The starting design is a 73-residue helical minibinder that lies against the strands and neighbouring loops of the probable cyclase FGR4 from Gibberella zeae. All structures and binding changes here are computed, not measured.

Target sequence: MAVSPEAAAIIQRKKAQYCRFADSNQWDRFDSIMLPSATFLFHNPDGSVITKGDIEYSWSSTKDWVAFFENEFKTMQTIHILGPAEMGQIAPDEIKAIWAVTYHAGTKEHQGGVHGTGGGHYHETWKKVGDDWFMESLRMERLYWKLLSV

Starting binder: MSDLERIVDKLSVFMSPDDLEEALEELEALKEGGLDDEEIIVRVMKKIFGSDADEFIPAAKEMLEEYRREREQ

Structure prediction before any mutation:
């Protein structure tokens, strides 16, 4: 039925933290947001899994997801901006959330360099653990990625 | 630094340290094989960026043209 105000507040706070921790390279803090067994899938507009080299953007643990993105973000500065969540209770201990996101990425230096922007929808499930909520799964439907010259 | 190395360096913001090392190694191998610069950069972008390579290739080609024009000045 309706998501409780308490659950919604926790999930909204943690998704905002997801963005800030990624943007500030605080990868050790994602355990406060996600279950260790969380799963991740990032796919292109046509539904195919996003790849980088031989690596598919699909992970079956938070540890593996963090290790990949921590390494990718070593050289990169981002800002992720979320829209309001759509939330629905799908079981007493499980909530589905959908977020629009747009983000910008570039060098950590403020002058020159290459700039990219992308966006899409995060489709998430969140699991109740005691009085708290943790992300159980994340499917990123990436609608676009665009490189901009500066 | 060669034009191709400048391009890889410029795009390295979107590369992990391992990707950057791999990009530079591939660039050198393809130069040794005698491919022209445009084909080299296309192959490097595909190797490194996978499904996103099509977004990077036009930018890399534009940089190559820009650097060639700089030498003519």
């Amino acid at each position: 039925m309706a998501v409780s105000p308490e659950a919604a507040a926790i999930i909204q706070r943690k998704k905002a933290q997801y963005c800030r921790f990624a943007d500030s390279n605080q990868w050790d803090r994602f355990d406060s947001i996600m279950l260790p067994s969380a799963t991740f899938l990032f796919h292109n507009p046509d539904g195919s899994v996003i790849t980088k080299g031989d690596i598919e953007y699909s992970w079956s643990s938070t540890k593996d997801w963090v290790a990949f993105f921590e390494n990718e973000f070593k050289t990169m500065q981002t800002i992720h901006i979320l829209g309001p969540a759509e939330m629905g209770q799908i079981a007493p201990d499980e909530i589905k959330a959908i977020w629009a996101v747009t983000y910008h990425a570039g060098t950590k230096e403020h002058q020159g360099g290459v700039h990219g922007t992308g966006g899409g929808h995060y489709h998430e499930t969140w699991k109740k653990v005691g009085d708290d909520w943790f992300m159980e799964s994340l499917r990123m439907e990436r609608l676009y990625w665009k490189l901009l010259s500066v | 630094m060669s034009d191709l190395e400048r391009i890889v360096d410029k795009l390295s913001v979107f590369m992990s340290p391992d990707d950057l090392e791999e990009a530079l190694e591939e660039l050198e191998a393809l130069k040794e094989g005698g491919l022209d610069d445009e084909e080299i950069i296309v192959r490097v972008m595909k190797k490194i960026f996978g499904s996103d390579a099509d977004e990077f290739i036009p930018a890399a080609k534009e940089m190559l043209e820009e650097y060639r024009r700089e030498r003519e000045q």

The loop after the binder's first helix sets F14 among target residues M76, A105, V114, W145 and L147, with V13 beside it, hydrogen-bonded through its backbone to target T75. Further along the binder, I48 and S51 pair with the backbone of the target's T51–G53 loop, and helix 4 lays E55, F56 and A59 over target L147. Binder D19 and D52 form salt bridges with target K52 and R142, respectively. Each candidate is made from, and compared with, the best design so far, the incumbent.

Let's talk about E55V. It is predicted to hurt binding. The helix 4 glutamate forms a salt bridge with target K146 and a hydrogen bond to the backbone of L147. Valine still rests on target W145 and L147 but can make neither polar interaction, which probably accounts for the loss in this setting. The starting design remains the incumbent.

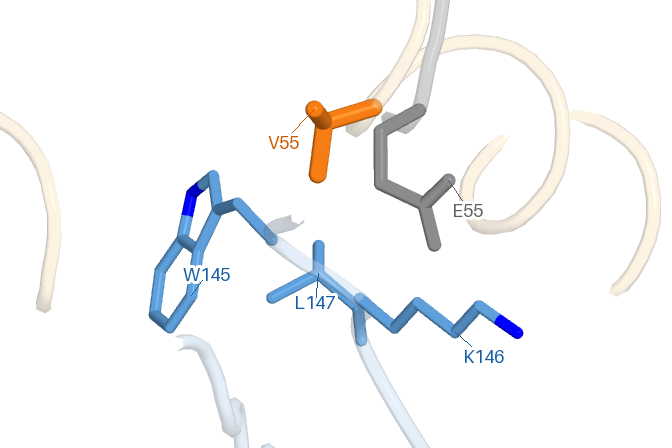
E55V is shown with the old side chain in gray, the new one in orange, and target W145, K146 and L147 in blue. Each close-up shows one of several predicted models, with close polar atoms joined by dashes; some don't hold up in repeat predictions, and the text doesn't count them.

After S16T and F56Y together, the binder is expected to gain affinity. In the first loop, threonine extends the serine's contact with target N71 to E72. On helix 4, where phenylalanine meets only target L147, tyrosine also packs against W145 and hydrogen-bonds to it. Either mutation could be responsible, and this candidate cannot separate them. Both carry forward in the new incumbent.

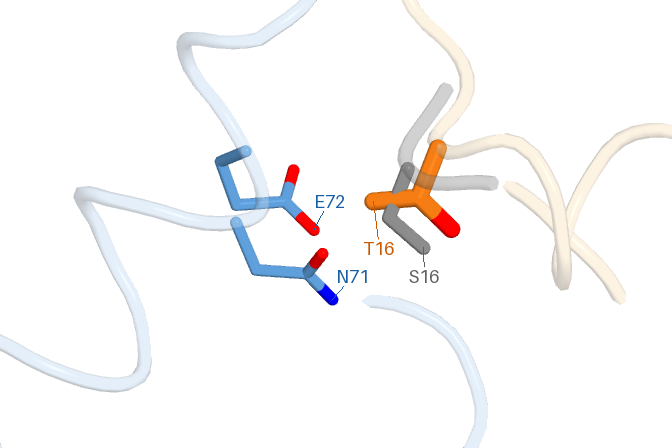
S16T is shown beside target N71 and E72.

For K10A, the computed verdict is an equivalent binder. The helix 1 lysine leans on target V114, which alanine hardly reaches, while binder M63 picks up a contact with that same valine. The lysine's packing seems dispensable, but with nothing gained the incumbent stays.

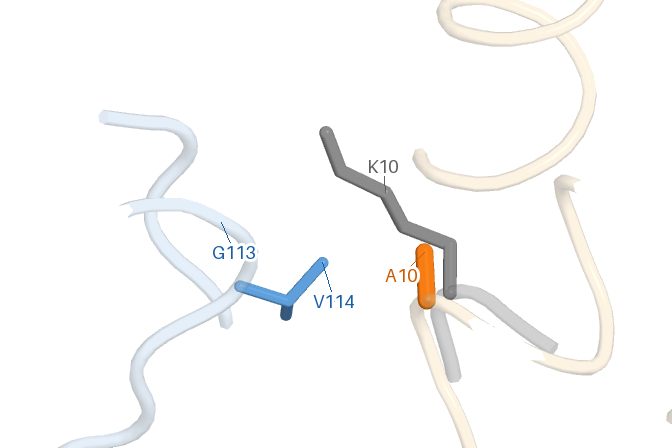
K10A is shown with target G113 and V114.

With T16E, predicted binding heads sharply downward. Glutamate keeps the threonine's contacts with target N71 and E72 and even adds a hydrogen bond to N71. However, binder D19 loses its salt bridge to target K52, and binder M15 its backbone hydrogen bond to target T75. Another negative charge beside the target's E72 may unsettle this whole stretch, and threonine is retained.

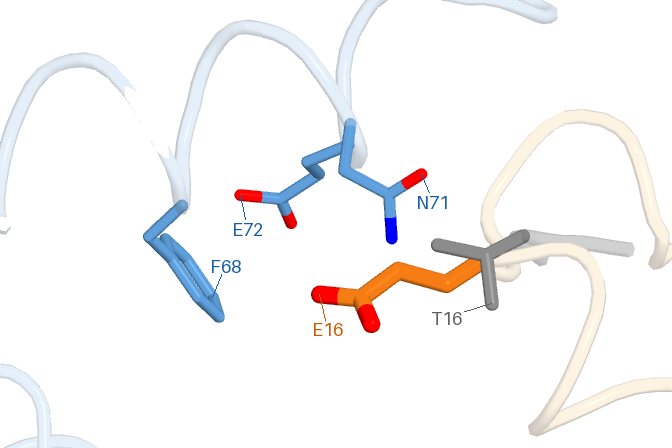
T16E is shown near target F68, N71 and E72.

The Y56F variant should bind far less tightly than the incumbent, according to the model. Removing the hydroxyl takes away both the hydrogen bond and the packing with target W145, leaving the ring on L147. Binder F14 also loses its backbone hydrogen bond to target K52. This reversal isolates the tyrosine and suggests that it supplies much of the earlier gain, perhaps because the hydroxyl holds the ring against the tryptophan. Y56 stays.

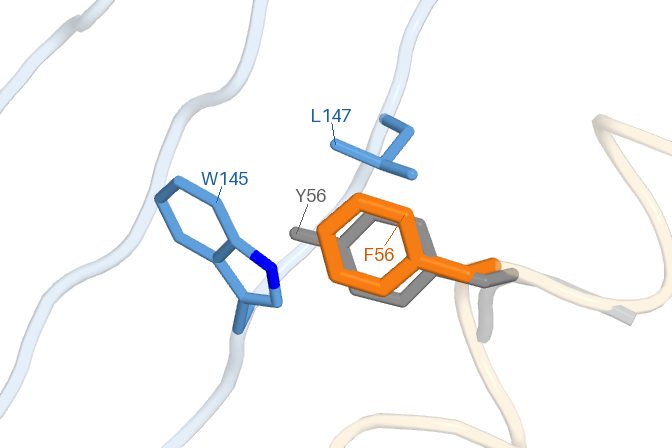
Y56F is shown against target W145 and L147.

Given K47N and G50D, the binder is predicted to engage the target less readily. Position 47, on helix 3, only grazes target G53 with either side chain. In the following loop, aspartate turns the glycine's faint contact into packing on target T51 and K52, with a hydrogen bond to T51. These added contacts do not explain the loss, though the turn may need glycine's backbone freedom. Neither mutation is kept.

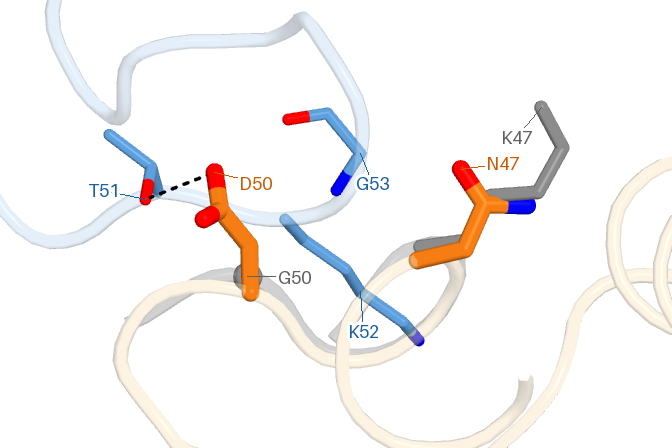
G50D and K47N are shown along target T51, K52 and G53.

Now take K10A with K61L. In the model, the pair hurts binding. Alanine again all but lets go of target V114, and position 61 on helix 4 has no lasting target contact before or after. Since K10A alone is neutral, suspicion falls on K61L or the combination, although the contacts offer no explanation. The incumbent stands.

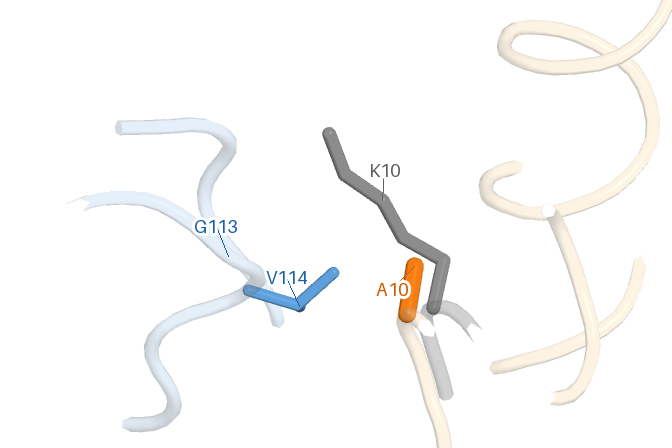
K10A is shown next to target G113 and V114.

After I48E, predicted affinity is about level with the incumbent's. This helix 3 residue hydrogen-bonds to target G53 backbone to backbone, which glutamate does just as isoleucine does, and the mutation is not adopted. Binder D19 loses its salt bridge to target K52 here too, so that loss alone is unlikely to explain T16E.

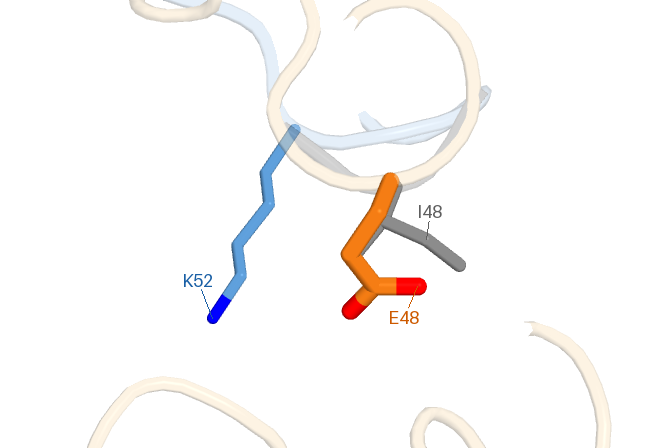
I48E is shown near target K52.

The computed verdict on V13S with S51H is a badly impaired binder. Serine at 13 keeps the backbone hydrogen bond to target T75 and the contact with T107, but gives up G106. Histidine at 51 merely rests on target T51, where serine makes hydrogen bonds, and the nearby backbone pairing of binder I48 with target G53 also goes. Disruption of that polar seam is a plausible cause, though the mutations are not tested separately. Both are dropped.

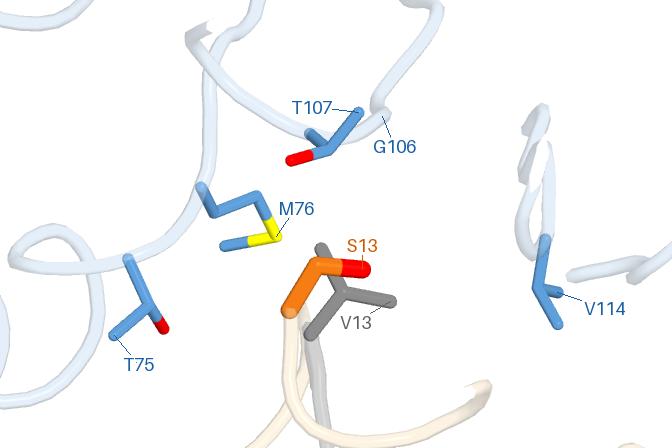
V13S is shown among target T75, M76, G106, T107 and V114.

For F49E, the predicted direction is steeply down. The helix 3 phenylalanine lies against target K52, and with glutamate there the binder can no longer be placed reliably. An acid might seem a natural partner for lysine, but the ring probably covers the lysine's aliphatic stem and may also support the binder's own core. F49 is retained.

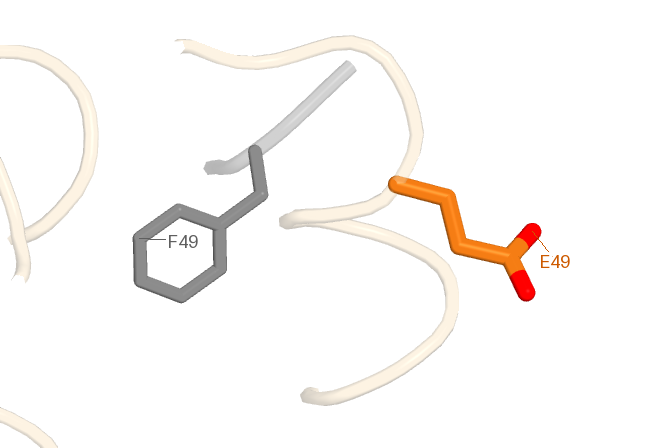
F49E is shown with the old binder laid onto the new pose, with no target residue close enough to draw.

The variant carrying T16Y and Y56V is expected to bind far less tightly. It yields no trustworthy pose, so there are no new contacts to read. Valine cannot reproduce the tyrosine's hydrogen bond to target W145, consistent with the cost of Y56F, and a large ring at 16 may crowd target N71 and E72, where threonine fits. The incumbent is unchanged.

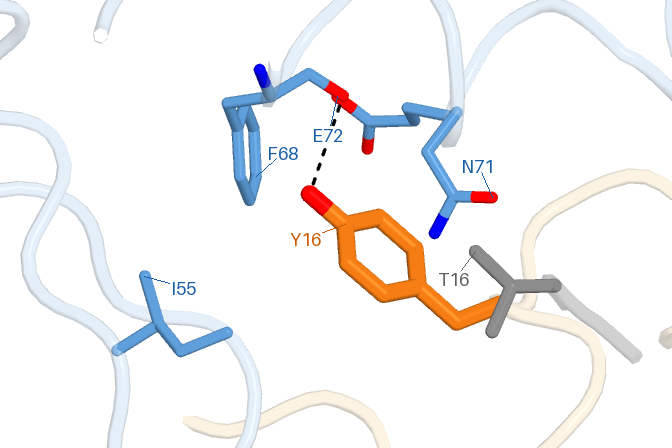
T16Y is shown with target I55, F68, N71 and E72.

With V13R and K47L, the modelled binder takes to the target less readily. Arginine keeps the valine's contacts, extends over target G113 and V114, and hydrogen-bonds to the backbone of G112 and V114. Leucine at 47, like lysine, only brushes target G53. Meanwhile binder F14 loses its contact with target M76 and its backbone hydrogen bond to K52, so the arginine's reach may come at the expense of its neighbour's fit. Neither mutation carries forward.

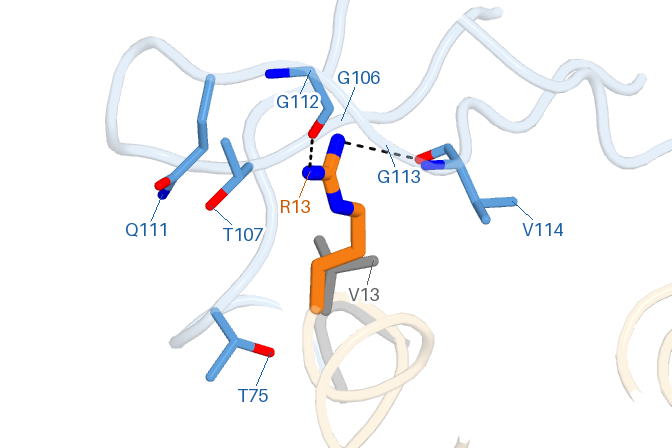
V13R is shown with target T75, G106, T107 and Q111 through V114.

Let's talk about E55V again, now with T16 and Y56 in place. It is predicted to help binding slightly. As before, valine surrenders the salt bridge to target K146 and the hydrogen bond to the L147 backbone while staying on W145 and L147. The local contacts thus do not explain the different result. Perhaps, with binder Y56 holding target W145, the glutamate's polar links matter less. This candidate becomes the incumbent.

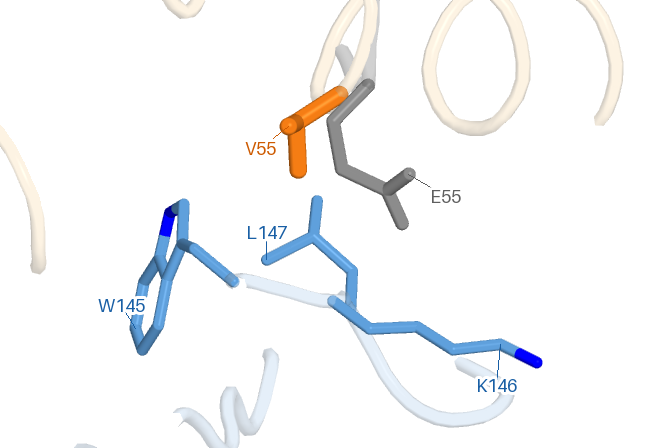
E55V is shown over target W145, K146 and L147.

After E66R, computed affinity stays about where it is. The glutamate, far along helix 4, has no persistent target contact, and arginine only skims target V150. The position seems too peripheral for even a charge reversal to register, and E66 stays.

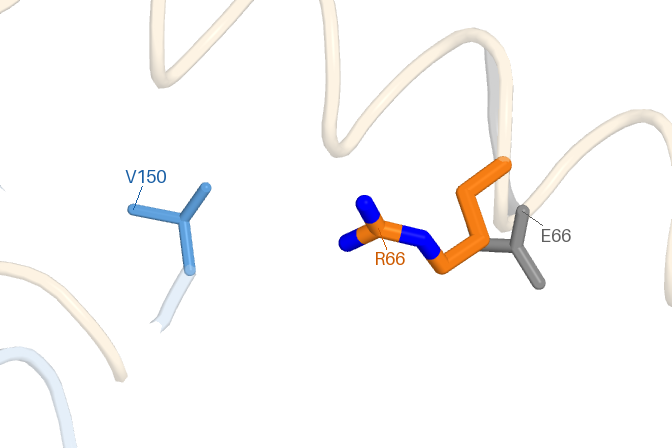
E66R is shown near target V150.

For M15T with A59Y, the model's verdict is an impaired binder. Loop position 15 keeps its backbone hydrogen bond to target T75. On helix 4, where alanine scarcely reaches target L147, tyrosine spreads across V114, L147, S149 and V150. Yet binder T16 comes off target E72, and binder D19 loses its salt bridge. The big ring may shift the binder, or the loop may miss its methionine. The pair is set aside.

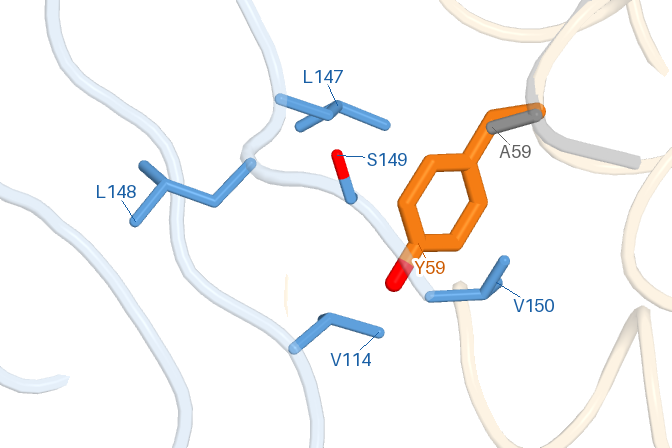
A59Y is shown against target V114 and L147 through V150.

With A59L, predicted binding edges upward. Leucine replaces the alanine's marginal touch with real packing on target V114 and L147, and binder K10 gains a hydrogen bond to target S149, although binder F14 leaves target H115. A medium-sized aliphatic side chain plausibly suits the space between the target's valine and leucine. This is the new incumbent.

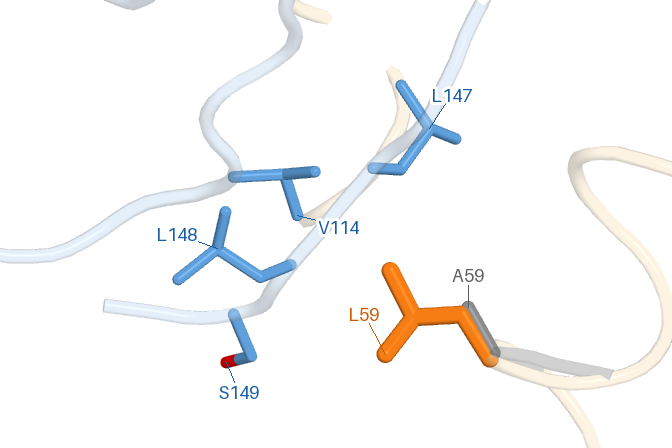
A59L is shown with target V114, L147, L148 and S149.

The V55E variant should, by prediction, bind about as well as the incumbent. Glutamate regains the salt bridge to target K146 and stays on W145, but lacks the valine's contact with L147, and binder K10 loses its hydrogen bond to target S149. Charge pairing and nonpolar packing appear to trade about evenly here, so valine remains.

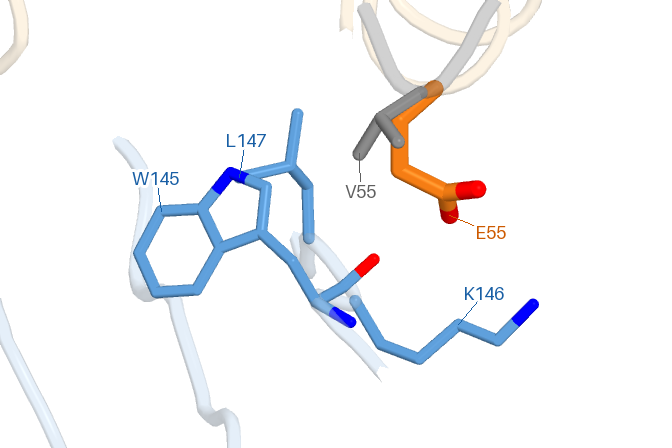
V55E is shown beside target W145, K146 and L147.

Given D19Y and D52E, the binder is predicted to bind much less readily. On helix 2, tyrosine escapes the like charge of target E72, but exchanges the salt bridge with K52 for a hydrogen bond to its backbone and packing on target K52 and I55. The longer acid at binder loop position 52 keeps the bridge to target R142 and adds contact with I50. Binder K10 also moves from target G113, V114 and S149 to G112, hinting at a shifted fit that cannot be pinned on either mutation. Neither is kept.

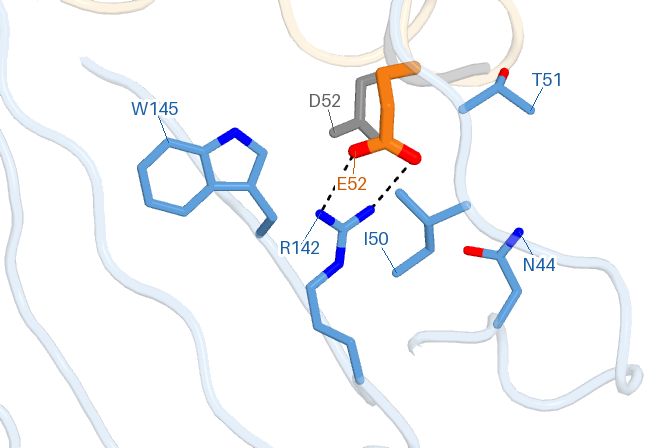
D52E is shown among target N44, I50, T51, R142 and W145.

The best design overall carries S16T, E55V, F56Y and A59L. It is predicted to bind far better than the starting design, and its interface is modelled with confidence.

Final binder: MSDLERIVDKLSVFMTPDDLEEALEELEALKEGGLDDEEIIVRVMKKIFGSDADVYIPLAKEMLEEYRREREQ

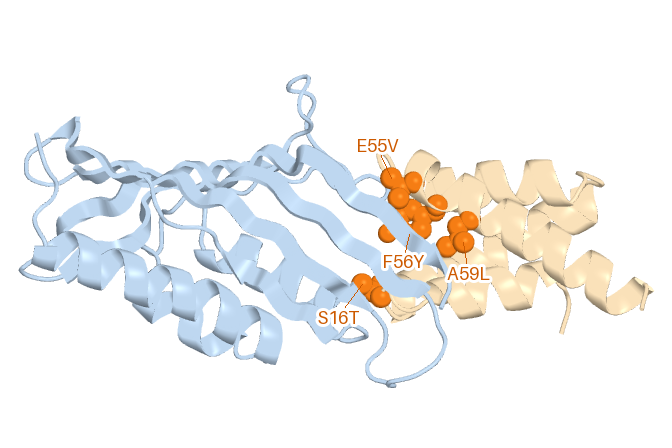
The whole final complex is shown with the target in pale blue, the binder in pale orange, and the side chains from S16T, E55V, F56Y and A59L as orange spheres.

Against this target, the predictions favor a binder that covers the nonpolar surface around V114, W145 and L147. The clearest preference is for tyrosine at binder position 56, with its ring on target L147 and its hydroxyl bonded to W145. Leucine at 59 adds a little, and 55 takes valine or glutamate depending on its surroundings. Binder F14 sits centrally on the same surface, although it is never mutated. Near it, the favored binder residues are valine at 13 and a small, uncharged threonine at 16. Along the target's T51–G53 loop, the predictions favor keeping binder F49, G50 and S51, flanked by aspartates at 19 and 52 facing target K52 and R142, though of these only F49 is tested alone.

On the binder, they argue against an acid at 16 or 49, against losing the hydroxyl at 56, and, more tentatively, against bulky replacements at 13, 16, 19, 51 or 59. Single changes at 10, 48 and 66 make little predicted difference. Extra contacts are a poor guide by themselves, since several candidates gain them at the mutated residue, lose others elsewhere, and come out with weaker predicted binding.